Nanobody design against a Caudoviricetes head tail connector protein

The target is the head tail connector protein of an unclassified Caudoviricetes virus.

Target sequence: MTNYTDYDFYKNIYKGDMPETDFNKVIVRASYEVQKNIFNRDIKGYEDEVQMATCSVADILLKVEQLENKKDTILSNNNLKSESVGDYSRTFDTLGIDNVNVEISNQKEKIKEKLRRYLLHTGLLYRGV

Starting nanobody, numbered sequentially along the chain: QVQLQESGGGSVQAGGSLKLSCAASGRTFSDYSIGWFRQAPGQDREFVATIYRLGYIYYADSVKGRFTISRDNAKNTGYLQMNSLKPEDTAVYYCAAIRLGSGRRESTADYWGQGTQVTVSS

In silico complex, binder last:
Amino acid sequence: MTNYTDYDFYKNIYKGDMPETDFNKVIVRASYEVQKNIFNRDIKGYEDEVQMATCSVADILLKVEQLENKKDTILSNNNLKSESVGDYSRTFDTLGIDNVNVEISNQKEKIKEKLRRYLLHTGLLYRGV
Amino acid sequence: QVQLQESGGGSVQAGGSLKLSCAASGRTFSDYSIGWFRQAPGQDREFVATIYRLGYIYYADSVKGRFTISRDNAKNTGYLQMNSLKPEDTAVYYCAAIRLGSGRRESTADYWGQGTQVTVSS
């Protein structure tokens, strides 16, 4: 699949803040997420809107990746805390995982909000029968 | 397919102004970003400016503040107003139609005009 946008658009038009190395990590997934939500429709006539939408989804997906990494760190610390405060320490780390999972879910819901913001009036999001 | 024709080039003294036009035929500009590039003798083609369908604009640093890009979709035409011209602005100026990407690189252009000569004398 061809990406819907590039880093020059992200930096110079969208005015995004992520470094190019991070953008390259998420752009394929961001483009795929947009493509799914527009049901593989041809974007002719709406290229600017789709590029803006893809940039906004890329920002969200980077944040999701950072949260997944945070969760991995918490799980590693749980494995290393066997000698500390027993059940209390373990229970507290489990709540940390749950809080990160809630935030990941919240970020994924923001994808739908961003897509509507840029694409609602285009008809590309219309979910026909 | 889009066919592009530039006009408005010519010779001018330094400090002068020119307005270039890019007329599209075959298909409308309304689905494309319009870019301007230039090529001096012995040099690679260089980005000048892009205007997107929704009105986003990006200029090369070398022309920012002196050049103004615009478009008139009803006339299917793009424009480049060039003020405070310098001898280093001497080049063949090309318009481009760009569907996706930044339009900052010549490799993103889908269609090219034939070019128009701009000569700025000192």

All structures here, and every gain or loss in binding, are computational estimates rather than measurements.

Candidate 1. S33R replaces a small CDR1 residue that only grazes target D48. When it comes to S33R, predicted binding gets far worse. No reliable binding mode emerges. Although arginine complements aspartate in charge, there may be no room for it here.

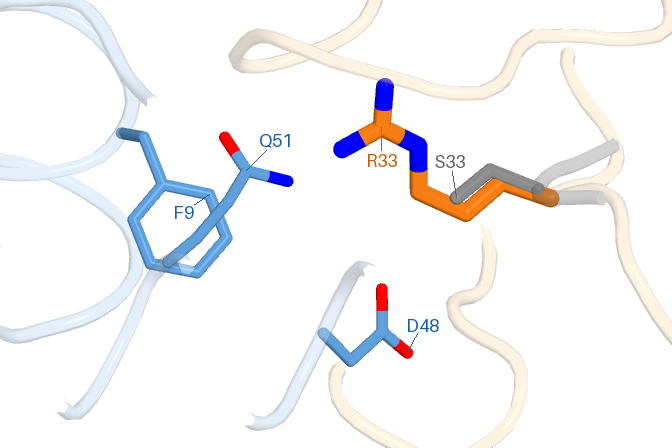
Close-up of S33R with target F9, D48 and Q51, showing the old side chain in gray, the new one in orange and target residues in blue. The close-ups each come from a single predicted structure, whose polar contacts are dashed; a bond that most other predictions lack is treated as absent in the text.

Candidate 2. Y56Q removes a CDR2 ring that rests against target I13 and M52. For this variant, the interface is predicted to bind far worse. Its placement is uncertain, but polar glutamine is probably a poor cover for these hydrophobic helix residues.

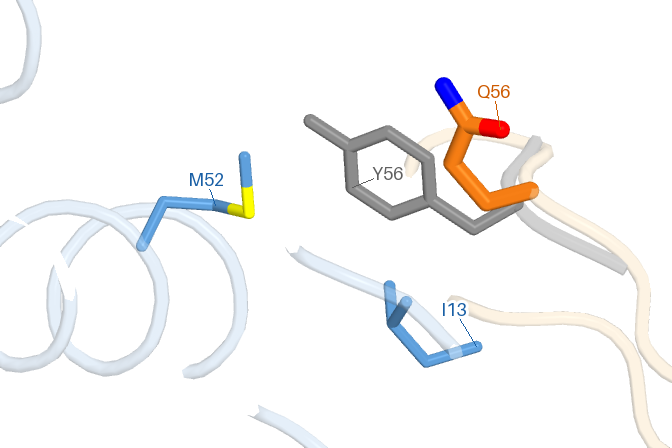
Y56Q laid onto the parent's pose, with target I13 and M52.

Candidate 3. L100F enlarges a CDR3 side chain lying against target E47 and Q51. The variant is expected to engage the target much less strongly than the parent does. It finds no dependable pose, suggesting that the space suits leucine better than a rigid ring.

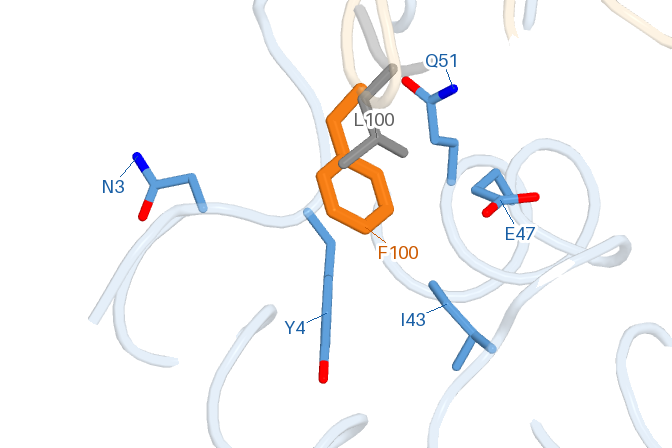
L100F with target N3, Y4, I43, E47 and Q51.

Candidate 4. S102Y alters a CDR3 residue that sits against target D8 and F9 and makes a backbone hydrogen bond to D6. In short, the prediction is far worse. The complex cannot be modelled with confidence. Tyrosine's bulk may keep the loop from approaching closely enough for that bond.

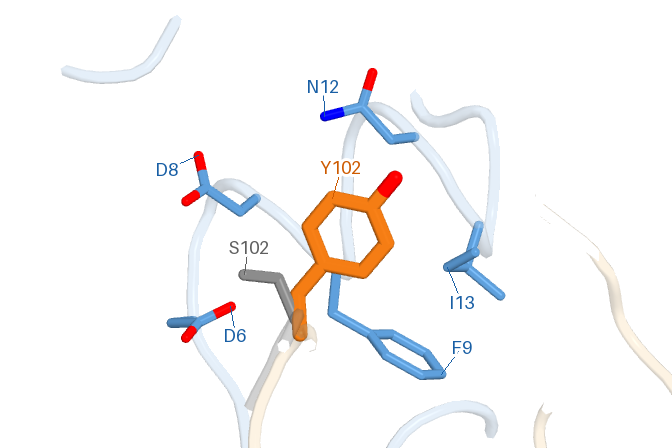
S102Y with target D6, D8, F9, N12 and I13.

Candidate 5. R105E reverses the charge of a CDR3 residue that forms a salt bridge with target D8. With R105E, computed binding gets far worse. No trustworthy pose remains, plausibly because attraction to D8 turns into repulsion.

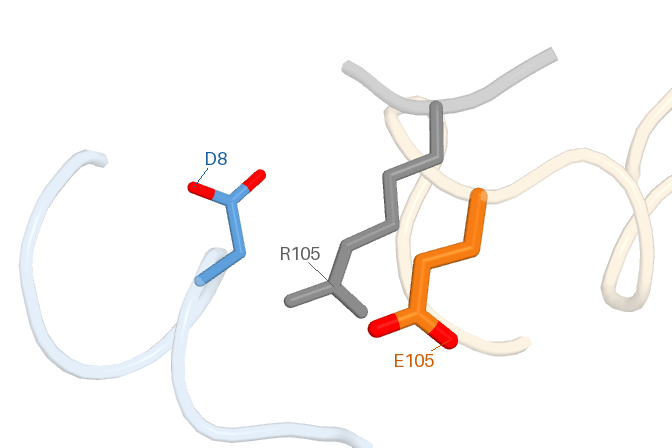
R105E with target D8.

Candidate 6. R53Y replaces a CDR2 arginine that forms a salt bridge with target E49, hydrogen bonds to the backbone of G45, and bonds through its own backbone to D48. For this variant, the modelled interface binds far worse. Its geometry is unresolved. Tyrosine cannot supply the salt bridge and probably lacks arginine's flexible reach to the G45 loop.

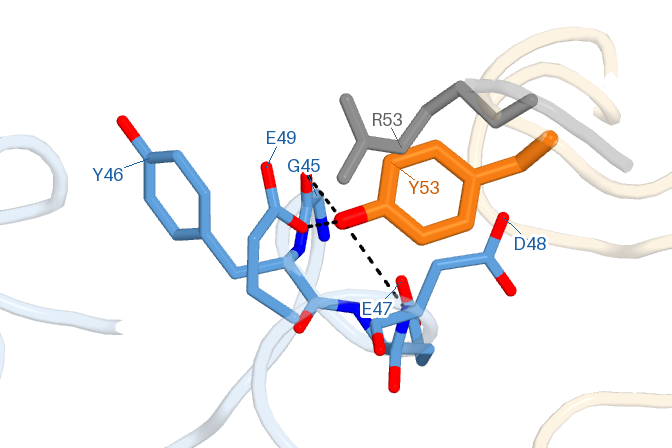
R53Y with target G45, Y46, E47, D48 and E49.

Candidate 7. Y52V shrinks a CDR2 residue that contacts target F9, I13 and D48. The variant is predicted to engage the target far less strongly than the parent does. It has no convincing docked arrangement. Valine is hydrophobic, but likely too short to span these residues as the ring does.

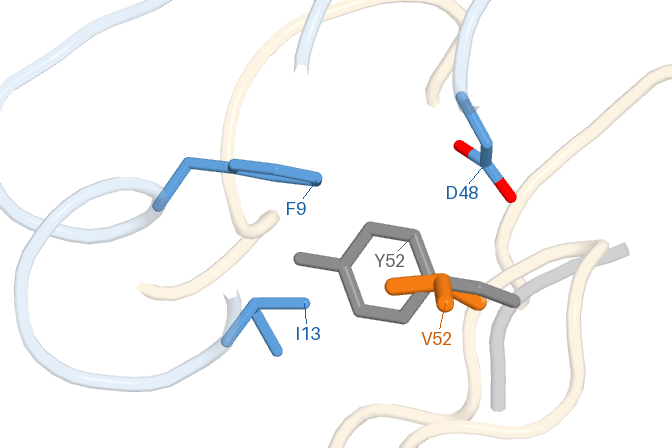
Y52V with target F9, I13 and D48.

Candidate 8. G101K adds a long, charged side chain where the CDR3 backbone hydrogen bonds to target Q51. Summed up, the computed result is far worse. The binder's position becomes uncertain. This close approach may depend on glycine's small size or its backbone freedom.

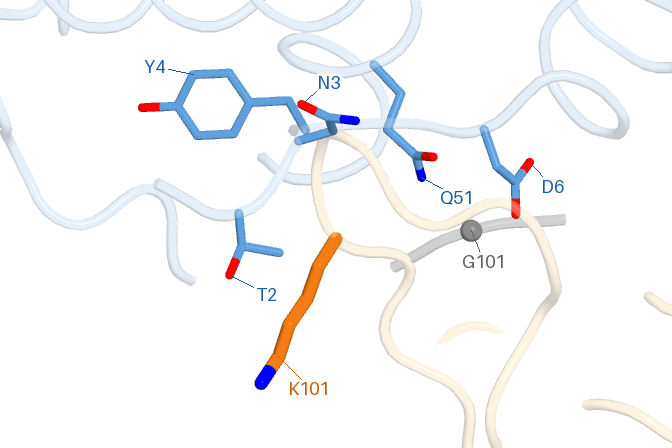
G101K laid onto the parent's pose, with target T2, N3, Y4, D6 and Q51.

Candidate 9. L54I changes the branching of a CDR2 residue that lies against target D48 and E49 and makes a backbone hydrogen bond to D48. As for L54I, predicted binding gets worse. No reliable pose is found. Size and hydrophobicity hardly change, so branching next to the backbone may disturb the local fit.

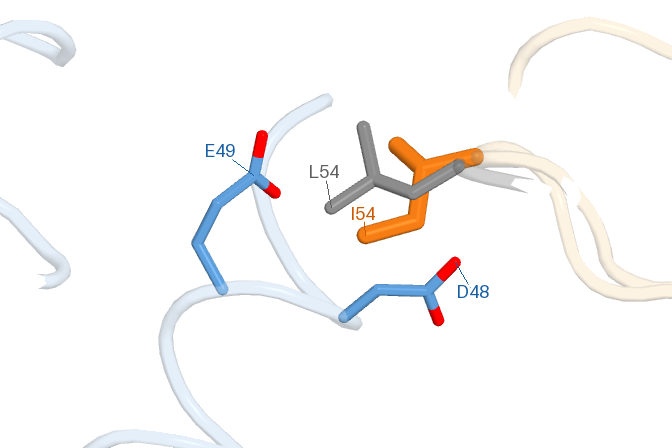
L54I with target D48 and E49.

Candidate 10. S33K returns to the CDR1 serine at the fringe of target D48. For this variant, the interface is expected to bind far worse. As with arginine, the complex is poorly defined. Together, the two results suggest that a long, positive side chain does not fit here despite the nearby acid.

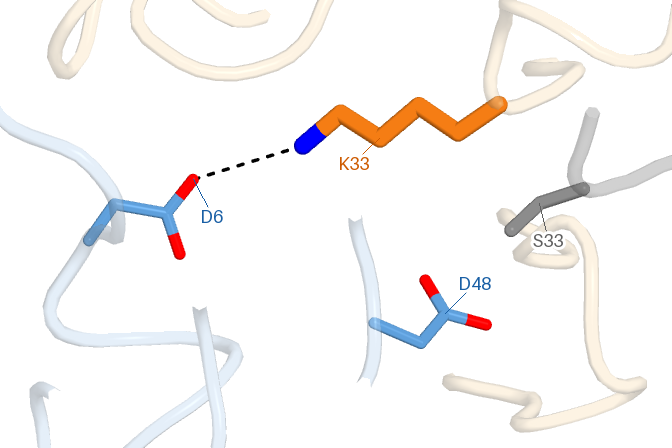
S33K with target D6 and D48.

Candidate 11. R104S removes a CDR3 arginine that shares target D8 with binder R105 as a salt-bridge partner. The variant is predicted to engage the target more strongly than the parent does. S104 hydrogen bonds to D8 instead. With R105 already supplying positive charge, a small polar neighbor may relieve crowding or repulsion within the loop. R104S is carried forward into the new parent.

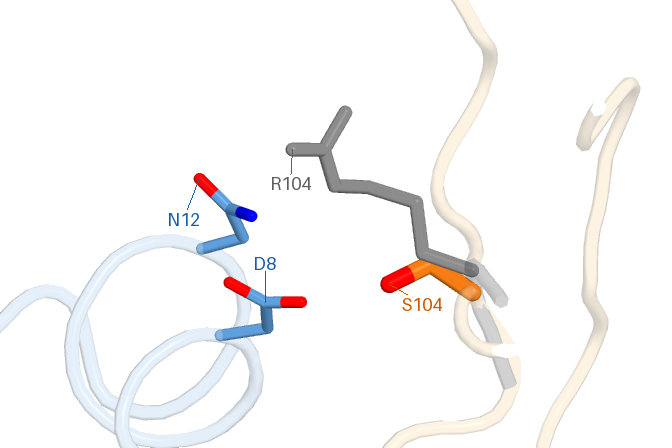
R104S with target D8 and N12.

Candidate 12. T108N changes a CDR3 residue that makes only glancing contact with target D6. In brief, the prediction is far better. N108 hydrogen bonds to D6, probably because its amide reaches farther than threonine's hydroxyl. Elsewhere, binder R27 no longer sits near the like-charged target K44, and binder R99 loses its salt bridge to target D42, so the gain may reflect more than the new bond. The parent now carries R104S+T108N.

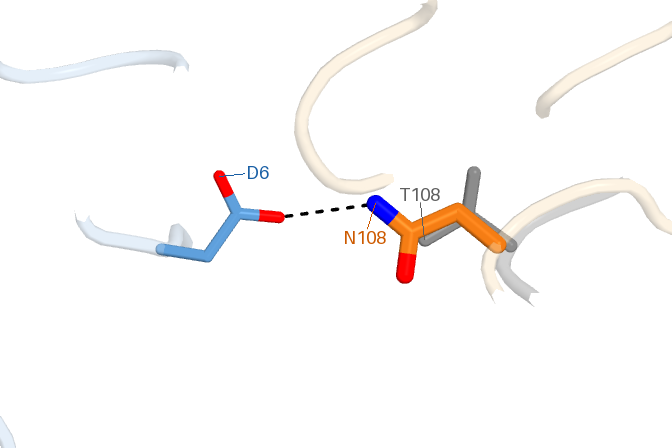
T108N with target D6.

Candidate 13. Y58R replaces a CDR2 tyrosine that, in this parent, both leans on and hydrogen bonds to target N12. When it comes to Y58R, modelled binding gets far worse. R58 contacts N12 and D8 and forms a salt bridge with D8, but the hydrogen bond to N12 is gone. Binder R99 shifts its packing from target E47 to K44, and binder S104 picks up a hydrogen bond to D8 that is absent in this parent. Binder S102 and R105 lose their packing against target F9 and D8, respectively. Another arginine at D8 seems to unsettle CDR3, and the parent stays.

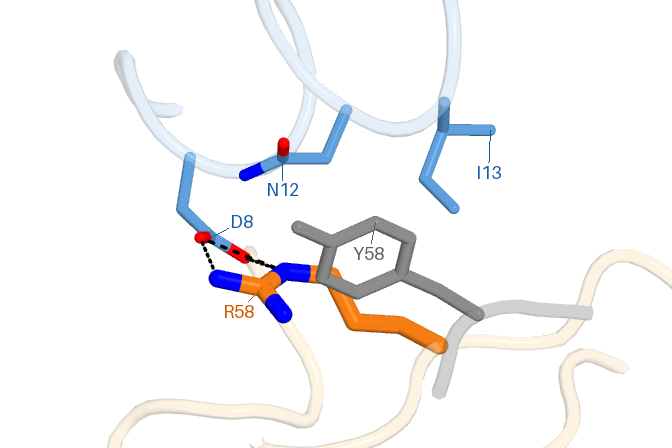
Y58R with target D8, N12 and I13.

Candidate 14. L54P alters the CDR2 leucine that rests on target D48 and E49, with its backbone bonded to D48. For this variant, the computed interface binds far worse. No credible pose results. Proline restricts the backbone and has no amide hydrogen to donate. Taken with L54I, this suggests that both backbone geometry and side-chain shape matter here.

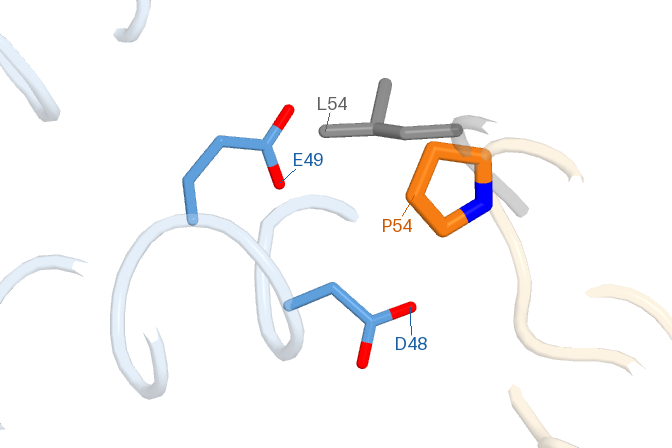
L54P with target D48 and E49.

Candidate 15. Y52A strips away the CDR2 ring that spans target F9, I13 and D48. The variant is expected to engage the target much less strongly than the parent does. A52 only brushes D48, and binder R105 loses contact with target D6. As with valine, the likely cost is leaving F9 and I13 uncovered.

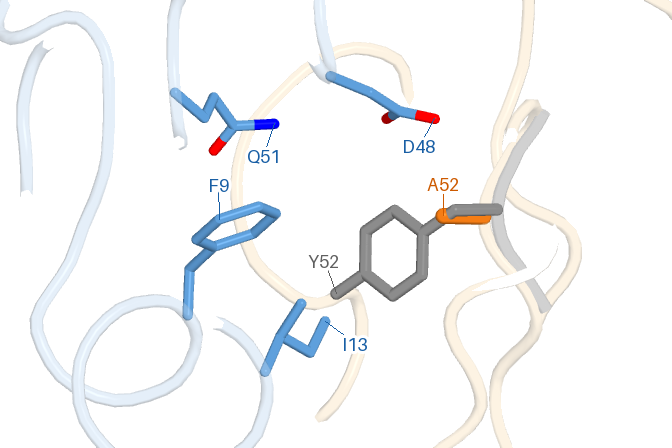
Y52A with target F9, I13, D48 and Q51.

The best design overall is R104S+T108N, predicted to bind far better than the start, with a confidently modelled interface.

Final sequence: QVQLQESGGGSVQAGGSLKLSCAASGRTFSDYSIGWFRQAPGQDREFVATIYRLGYIYYADSVKGRFTISRDNAKNTGYLQMNSLKPEDTAVYYCAAIRLGSGSRESNADYWGQGTQVTVSS

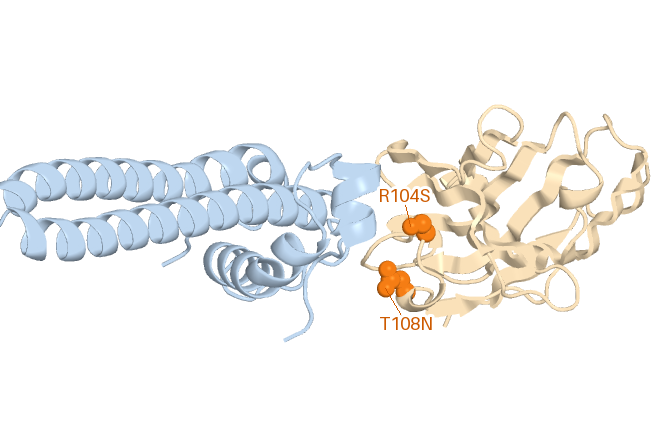
The final complex, with the target in pale blue, the binder in pale orange and the side chains that differ from the start as orange spheres.

The predictions favor a binder that covers the target's hydrophobic F9, I13 and M52 with aromatic side chains, here Y52 and Y56, while Y58 meets target N12. Along the target's acidic E47 to E49 stretch, they favor arginine at 53 for E49 and leucine at 54 and 100. Binder R99 pairs with E47, though no candidate tests it. Small residues at 101 and 102 appear to let the CDR3 backbone reach target Q51 and D6.

Around target D6 and D8, the predictions favor R105 for the salt bridge, asparagine at 108 for a hydrogen bond, and serine at 104, whose value may lie in its size since it makes no clear contact in the final model. They disfavor a negative charge at 105, bulkier residues at 100 to 102, loss of the CDR2 rings, and isoleucine or proline at 54. Acidic as this surface is, added positive side chains at 33, 58 and 101 all lower predicted binding, so charge appears to help only where it also fits.